Biochemist: The target is a DUF2199 domain-containing protein from Burkholderiaceae: MGLLRFKCSQCSEWHEGEPSIGFKVPGYLLDIAEADREARAWWSEDQCVIDSRYFFVRACLEIPIIDAAEPFLWGIWVSLSELNFKDYEARLASGDLGGPYFSWLANQLPGYPSVEGLKARTFPQVGTDRPLIELEQTNHPLSIDFHSGITEARAQQLFAMAFHPGSISD

The starting minibinder is: MSEELRRRLDEVIAEVEQLKLDVEAVRQRPGGFSPAEVAAFRAREADLYARLNDLDSRSDDNDFLAESFQLKRELKRVLSSR

A model of the two together, with the target as the first chain:
Amino acid sequence: MGLLRFKCSQCSEWHEGEPSIGFKVPGYLLDIAEADREARAWWSEDQCVIDSRYFFVRACLEIPIIDAAEPFLWGIWVSLSELNFKDYEARLASGDLGGPYFSWLANQLPGYPSVEGLKARTFPQVGTDRPLIELEQTNHPLSIDFHSGITEARAQQLFAMAFHPGSISD
Amino acid sequence: MSEELRRRLDEVIAEVEQLKLDVEAVRQRPGGFSPAEVAAFRAREADLYARLNDLDSRSDDNDFLAESFQLKRELKRVLSSR
Repeated sequence: MGLLRFKCSQCSEWHEGEPSIGFKVPGYLLDIAEADREARAWWSEDQCVIDSRYFFVRACLEIPIIDAAEPFLWGIWVSLSELNFKDYEARLASGDLGGPYFSWLANQLPGYPSVEGLKARTFPQVGTDRPLIELEQTNHPLSIDFHSGITEARAQQLFAMAFHPGSISD
Repeated sequence: MSEELRRRLDEVIAEVEQLKLDVEAVRQRPGGFSPAEVAAFRAREADLYARLNDLDSRSDDNDFLAESFQLKRELKRVLSSR
């Protein structure tokens, strides 16, 4: 149903998996020396706060795959204002949906240049589903792909980068 | 303002439903889609997507924006099942 299987041109091995790439933390956390992270930040699977000043939520960016039933999924982080982060938390606790929230992408993505800081709206979802991201419509390659979709071949390239992160430069 | 935006959103909702039905009718037909039919469907999709973006720029209602967002997600998938 959603599994992507292909022979990788870089390593000649078969790769298989759902067409997705996920990040465990926002990129800003990785910029902090590992020894300092617990002193400066706290994080969970879905939330991160750094220096009591920078607020992040894990979300999902759906990239349509042309002629495919399911999109390519990026599990990426967004930054929110303190006010919006607190609203998001309060509404999670009450079971009410808030947003959408103005937000900024908080990871670099293999296969794209200069992704951190791209403007977006983040739409919370019911239940335990992660919020969904809508990118501002611009000429940035990721924005174009979000609004127009990618080919299956491009999706395979992106997925292969998850197995070979050090071999691709933007 | 809200009443006019709601009416325009309802029009787009109805047109998206009609597009889905028209695509399904062609998919059920032996022989599938012609390139001309795909081009025509994509033009209708692009028009509806642009109209939703215009409506979003005119609204600050969170429920309206969430409905529009979900409708845009549906549009991006209409032809993917052909």

Structural biologist: All structures and binding outcomes here are computed predictions, not measurements.

Biochemist: What is your best estimate for binder mutations Asn53 to Gln and Asp54 to Glu: stronger, weaker or unchanged binding?

Structural biologist: Stronger, by this estimate, so this mutant becomes the incumbent, the design to beat. In helix 2, Gln53 keeps the hydrogen bond to target Gln137, while position 54 has no lasting contact either way. The contacts don't explain the gain.

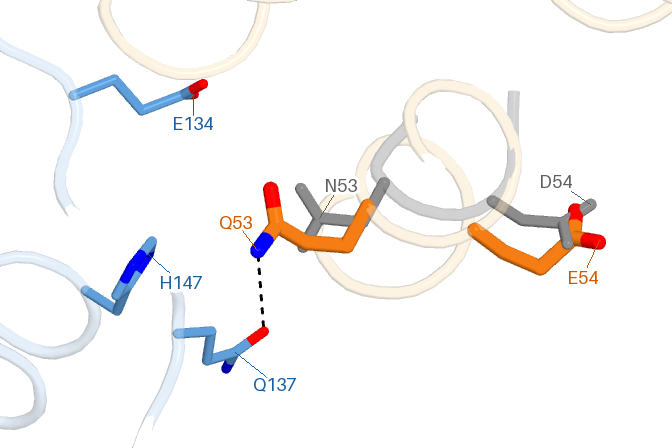
Asn53 to Gln and Asp54 to Glu near target Gln137, with old side chains gray, new ones orange and target residues blue. The close-ups each come from a single predicted structure, whose polar contacts are dashed; the text counts only contacts that most of the models share.

Biochemist: Do Phe69 to Trp and Arg73 to Ala undermine what the incumbent does well?

Structural biologist: Yes, severely, with no reliable binding arrangement predicted. In helix 3, Phe69 lies against target Phe123, Leu132 and Glu134, and Arg73 forms a salt bridge with target Glu62. Extra bulk or lost charge could be responsible.

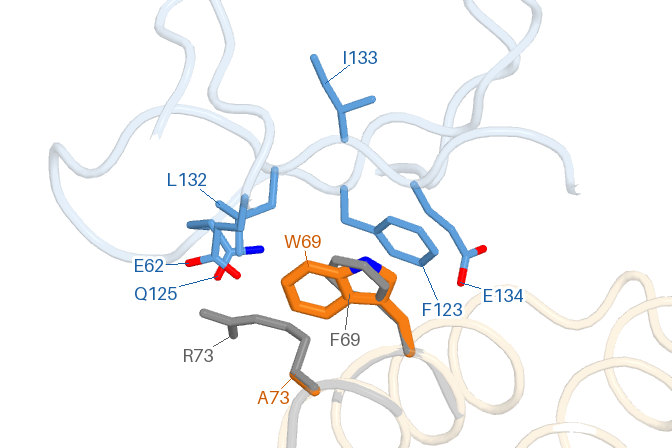
Phe69 to Trp and Arg73 to Ala, overlaid on the incumbent's pose near target Phe123 and Glu62.

Biochemist: Do Asn62 to Tyr and Gln70 to His weaken binding?

Structural biologist: Yes, predicted binding falls sharply. In helix 3, Tyr62 spreads over target Leu97 through Pro100, trading a hydrogen bond to the target's Gly99 backbone for one to its Pro124. Position 70, previously free, grazes the target. Binder Leu65 loses target Arg121, so the ring may disturb nearby packing.

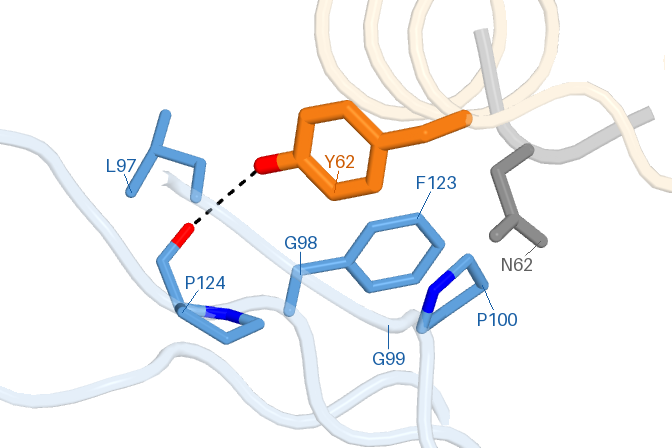
Asn62 to Tyr beside target Gly99, Pro100 and Pro124.

Biochemist: How would you estimate binding with Leu65 to Ala and Phe69 to Pro?

Structural biologist: Far weaker, by this estimate, with no dependable pose. Leu65 normally rests against target Pro100 and Arg121. Both mutations remove hydrophobic surface, and proline probably distorts helix 3.

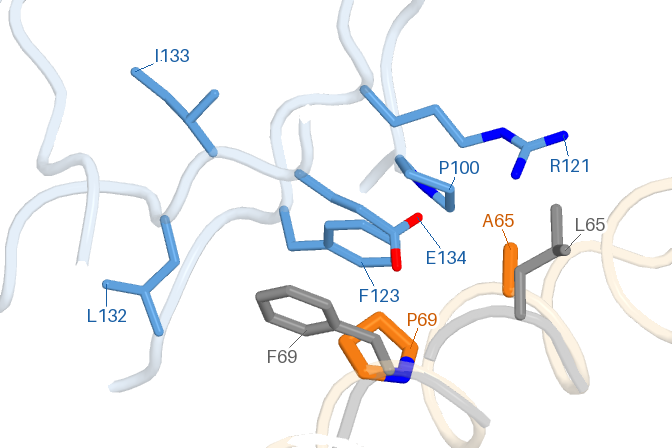
Leu65 to Ala and Phe69 to Pro, overlaid on the incumbent's pose near target Pro100 and Phe123.

Biochemist: Do Asn62 to Val and Arg77 to Val undercut the incumbent?

Structural biologist: Yes, they are predicted to. Val62 still touches target Gly99 and Pro100, but its side chain cannot hydrogen-bond. Along helix 3, Val77 loses arginine's salt bridge to target Glu70 and hydrogen bond to the target's Ala69 backbone. Either polar loss could matter.

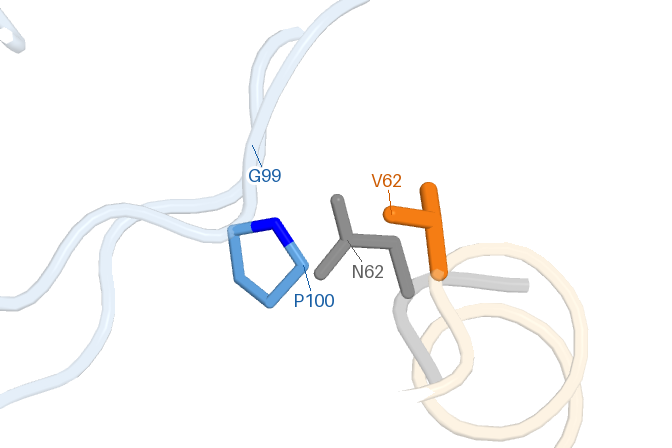
Asn62 to Val beside target Gly99 and Pro100.

Biochemist: Is binding weaker with Tyr49 to Phe and Lys72 to Gln?

Structural biologist: Yes, much weaker in the prediction, and the binder's placement becomes uncertain. In helix 2, Tyr49 hydrogen-bonds to target His147; in helix 3, Lys72 pairs with target Glu134. Removing the hydroxyl and the charge presumably sacrifices both links.

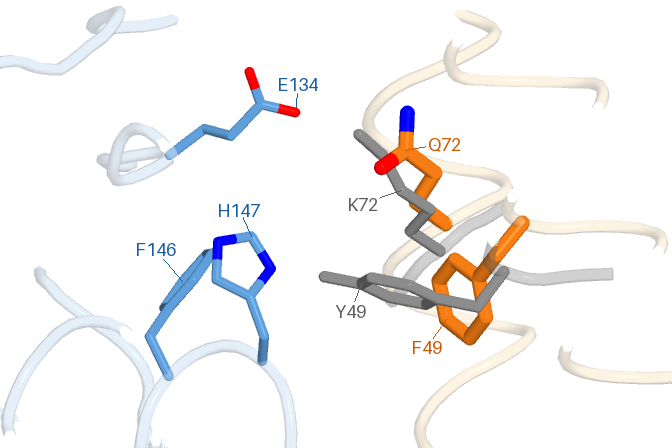
Tyr49 to Phe and Lys72 to Gln near target His147 and Glu134.

Biochemist: Would you expect Ser80 to Ala and Arg82 to Pro to strengthen, weaken or preserve binding?

Structural biologist: Roughly preserve it, by this estimate, so the incumbent stays. The binder's tail loses a hydrogen bond to the target's Ala68 backbone and a salt bridge to its Asp67. Ala80 nestles against target Ala68 and Ala69, perhaps compensating.

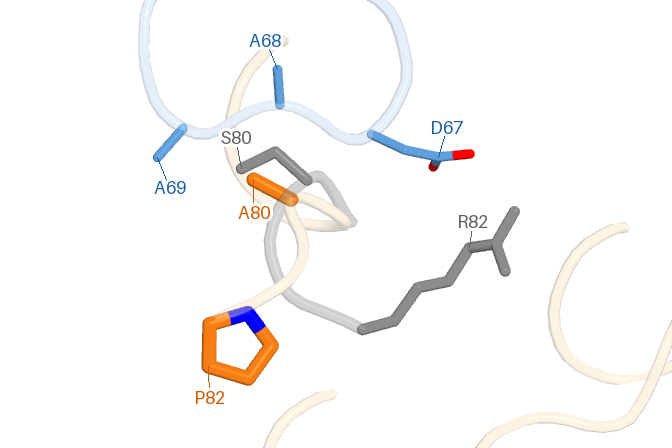
Ser80 to Ala and Arg82 to Pro beside target Asp67, Ala68 and Ala69.

Biochemist: Do Gln53 to Lys and Asn62 to Ala undermine the incumbent?

Structural biologist: Yes, heavily, as modelled. Lys53 still hydrogen-bonds to target Gln137, but Ala62 loses the bond to target Gly99 and scarcely reaches that loop. Binder Leu65 also loses target Arg121. I suspect the missing asparagine, though the added charge may contribute.

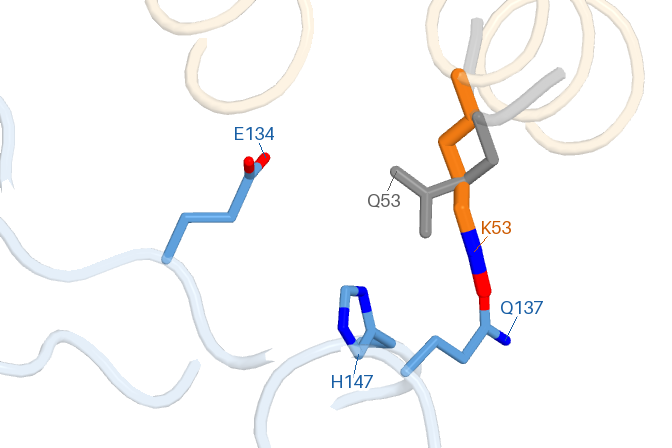
Gln53 to Lys near target Gln137.

Biochemist: Does Asn62 to Tyr with Ser80 to His weaken binding?

Structural biologist: Yes, it is predicted to. Tyr62 again switches its hydrogen bond from target Gly99 to Pro124. His80 lies along target Asp67 through Ala69 without serine's hydrogen bond, and binder Arg77 loses both polar links. The larger rings may fit these loops poorly.

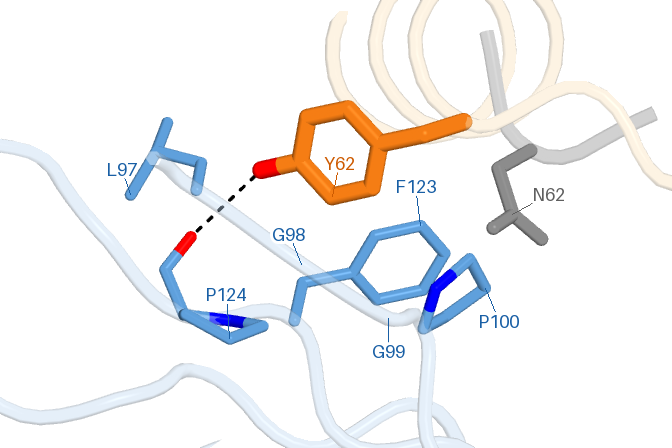
Asn62 to Tyr near target Leu97 through Pro100.

Biochemist: What is your estimate for Arg73 to Lys and Lys76 to Ala?

Structural biologist: Much weaker predicted binding. In helix 3, Lys73 retains the contacts with target Glu62 and Leu132. Ala76 still touches target Pro64 but loses hydrogen bonds to the backbone of target Phe146 and His147. That seems the likelier cause, although neither mutation is isolated.

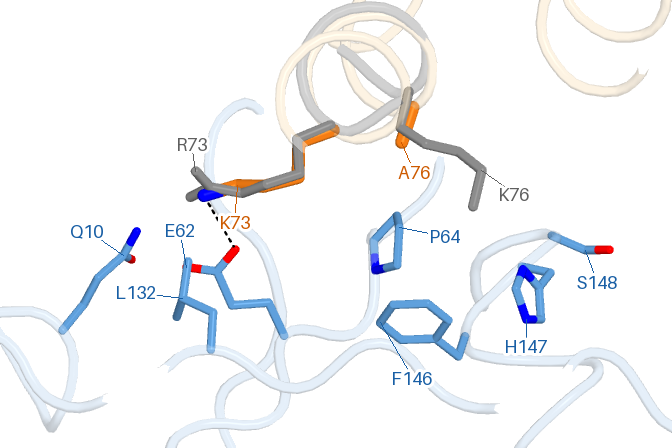
Arg73 to Lys and Lys76 to Ala near target Glu62, Pro64 and Phe146.

Biochemist: Do Ser81 to Asn and Arg82 to Pro undermine the incumbent?

Structural biologist: No, they build on its predicted binding, and this mutant takes over. Unlike the unengaged serine, Asn81 makes a backbone-to-backbone hydrogen bond with target Asp67, and Pro82 rests against that residue, replacing the salt bridge. Proline may steady the tail, but it brings no gain alongside Ala80, so context seems important.

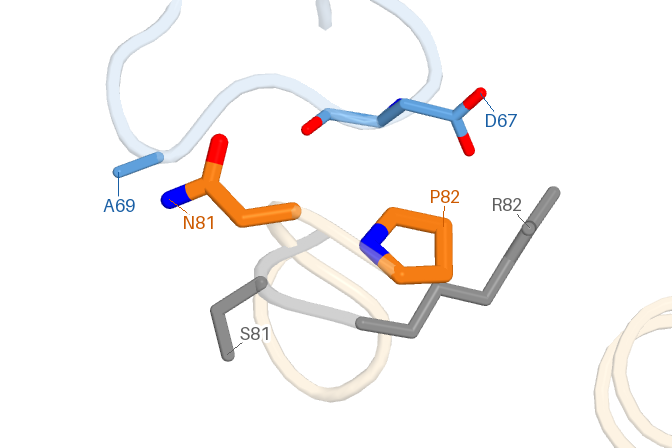
Ser81 to Asn and Arg82 to Pro beside target Asp67 and Ala69.

Biochemist: Do Gln53 to Lys and Phe69 to His weaken binding?

Structural biologist: Yes, drastically in the prediction, leaving no trustworthy pose. Gln53 normally meets target Gln137, while Phe69 covers target Phe123 and Leu132 through Glu134. Polar histidine probably suits that largely hydrophobic patch poorly, but both mutants carrying Lys53 fare badly too.

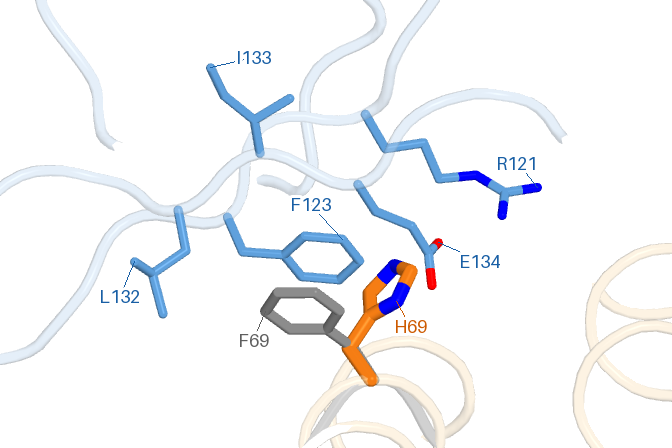
Phe69 to His, overlaid on the incumbent's pose near target Phe123 and Leu132.

Biochemist: Which way would Arg42 to Tyr and Ala66 to Tyr move binding?

Structural biologist: They weaken it, by this estimate. In helix 2, Tyr42 replaces a salt bridge to target Asp67 with a hydrogen bond. In helix 3, Tyr66 keeps touching target Phe123 and adds hydrogen bonds to the target's Gly98 and Pro124 backbone. Lost charge or crowding may outweigh those additions.

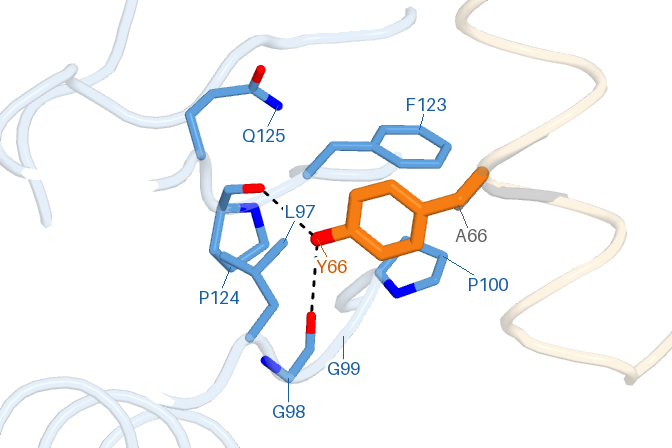
Ala66 to Tyr near target Gly98, Phe123 and Pro124.

Biochemist: Do Arg42 to His and Arg77 to Met compromise the incumbent?

Structural biologist: No, the mutant is predicted to keep pace, without replacing it. Both salt bridges go, but His42 hydrogen-bonds to target Asp67, and Met77 settles against target Pro64 and Pro71. Hydrophobic packing may offset the losses.

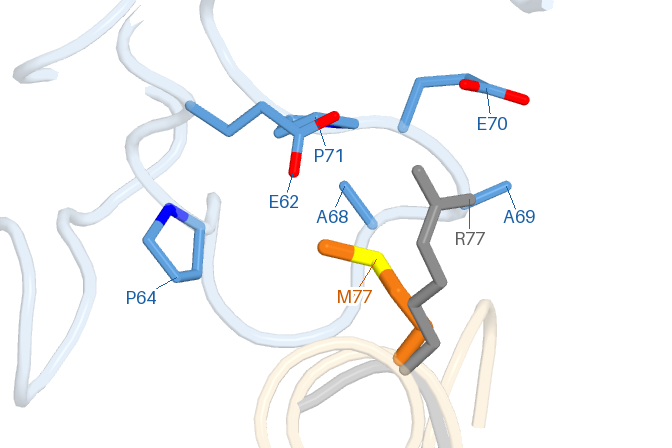
Arg77 to Met near target Pro64, Glu70 and Pro71.

Biochemist: Is binding weakened by Arg73 to Ile and Lys76 to Tyr?

Structural biologist: Yes, as modelled. Ile73 loses the salt bridge to target Glu62 and only brushes target Leu132. Tyr76 keeps target Pro64 and hydrogen-bonds to the target's His147 backbone, making position 73 the likelier problem.

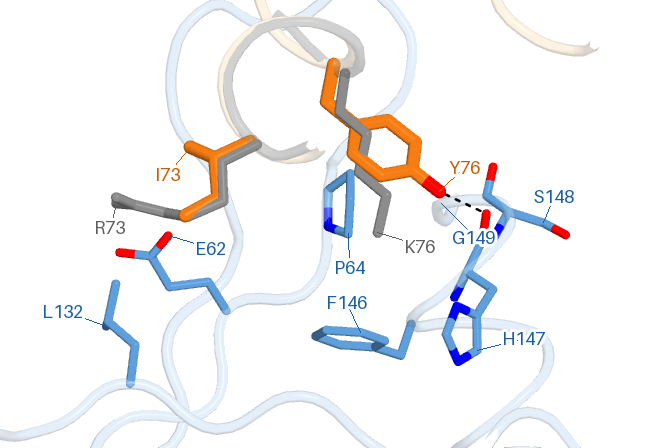
Arg73 to Ile and Lys76 to Tyr near target Glu62, Leu132 and His147.

Biochemist: What do you expect from Asp56 to Glu and Pro82 to His?

Structural biologist: Weaker binding, by this estimate. In helix 2, Glu56 gains a salt bridge to target Arg121 but remains near the target's negative Glu134. His82 adds a hydrogen bond to target Asp67. These contacts leave the decline unexplained.

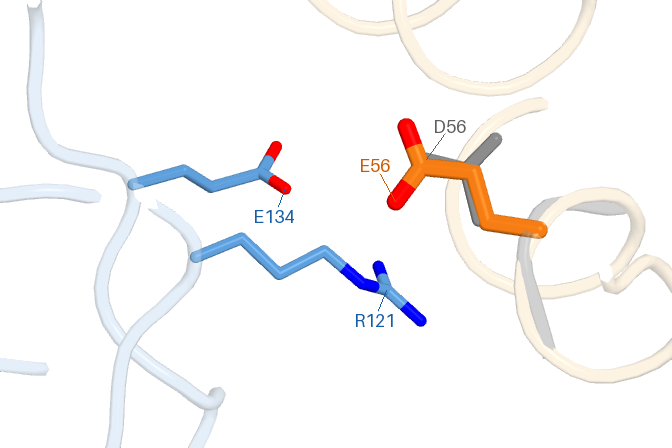
Asp56 to Glu near target Arg121 and Glu134.

Biochemist: Which design comes out best overall?

Structural biologist: The one carrying Gln53, Glu54, Asn81 and Pro82, with a confidently modelled interface and far better predicted binding than the start: MSEELRRRLDEVIAEVEQLKLDVEAVRQRPGGFSPAEVAAFRAREADLYARLQELDSRSDDNDFLAESFQLKRELKRVLSNP

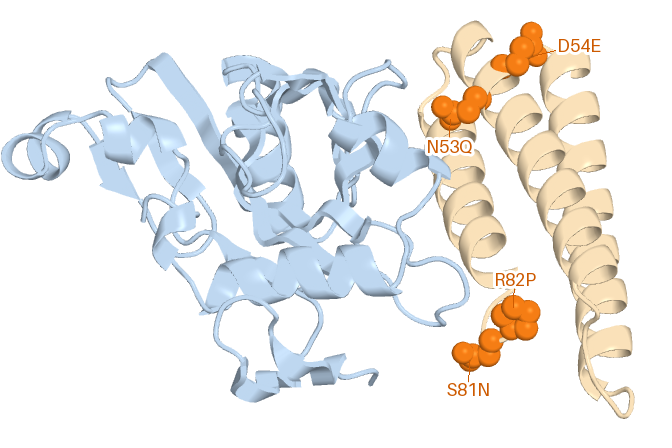
The final complex, target pale blue and binder pale orange, with mutated side chains as orange spheres.

Biochemist: What does this target want from a binder?

Structural biologist: The mutations come in pairs, so individual roles are inferred. The predictions favor a hydrophobic center, binder Leu65 and Phe69, against target Pro100, Phe123 and Leu132. Around it, they favor a compact hydrogen-bonding Asn62, Tyr49 with its hydroxyl, positive side chains at 72 and 73 facing target Glu134 and Glu62, and a long side chain at 76. They also favor Gln53 with Glu54, and an Asn81 and Pro82 tail against target Asp67. Binder positions 42 and 77 tolerate histidine and methionine together.

They argue against replacing Asn62 or Phe69, shortening 73 or 76, putting lysine at 53, and adding bulk merely to gain contacts.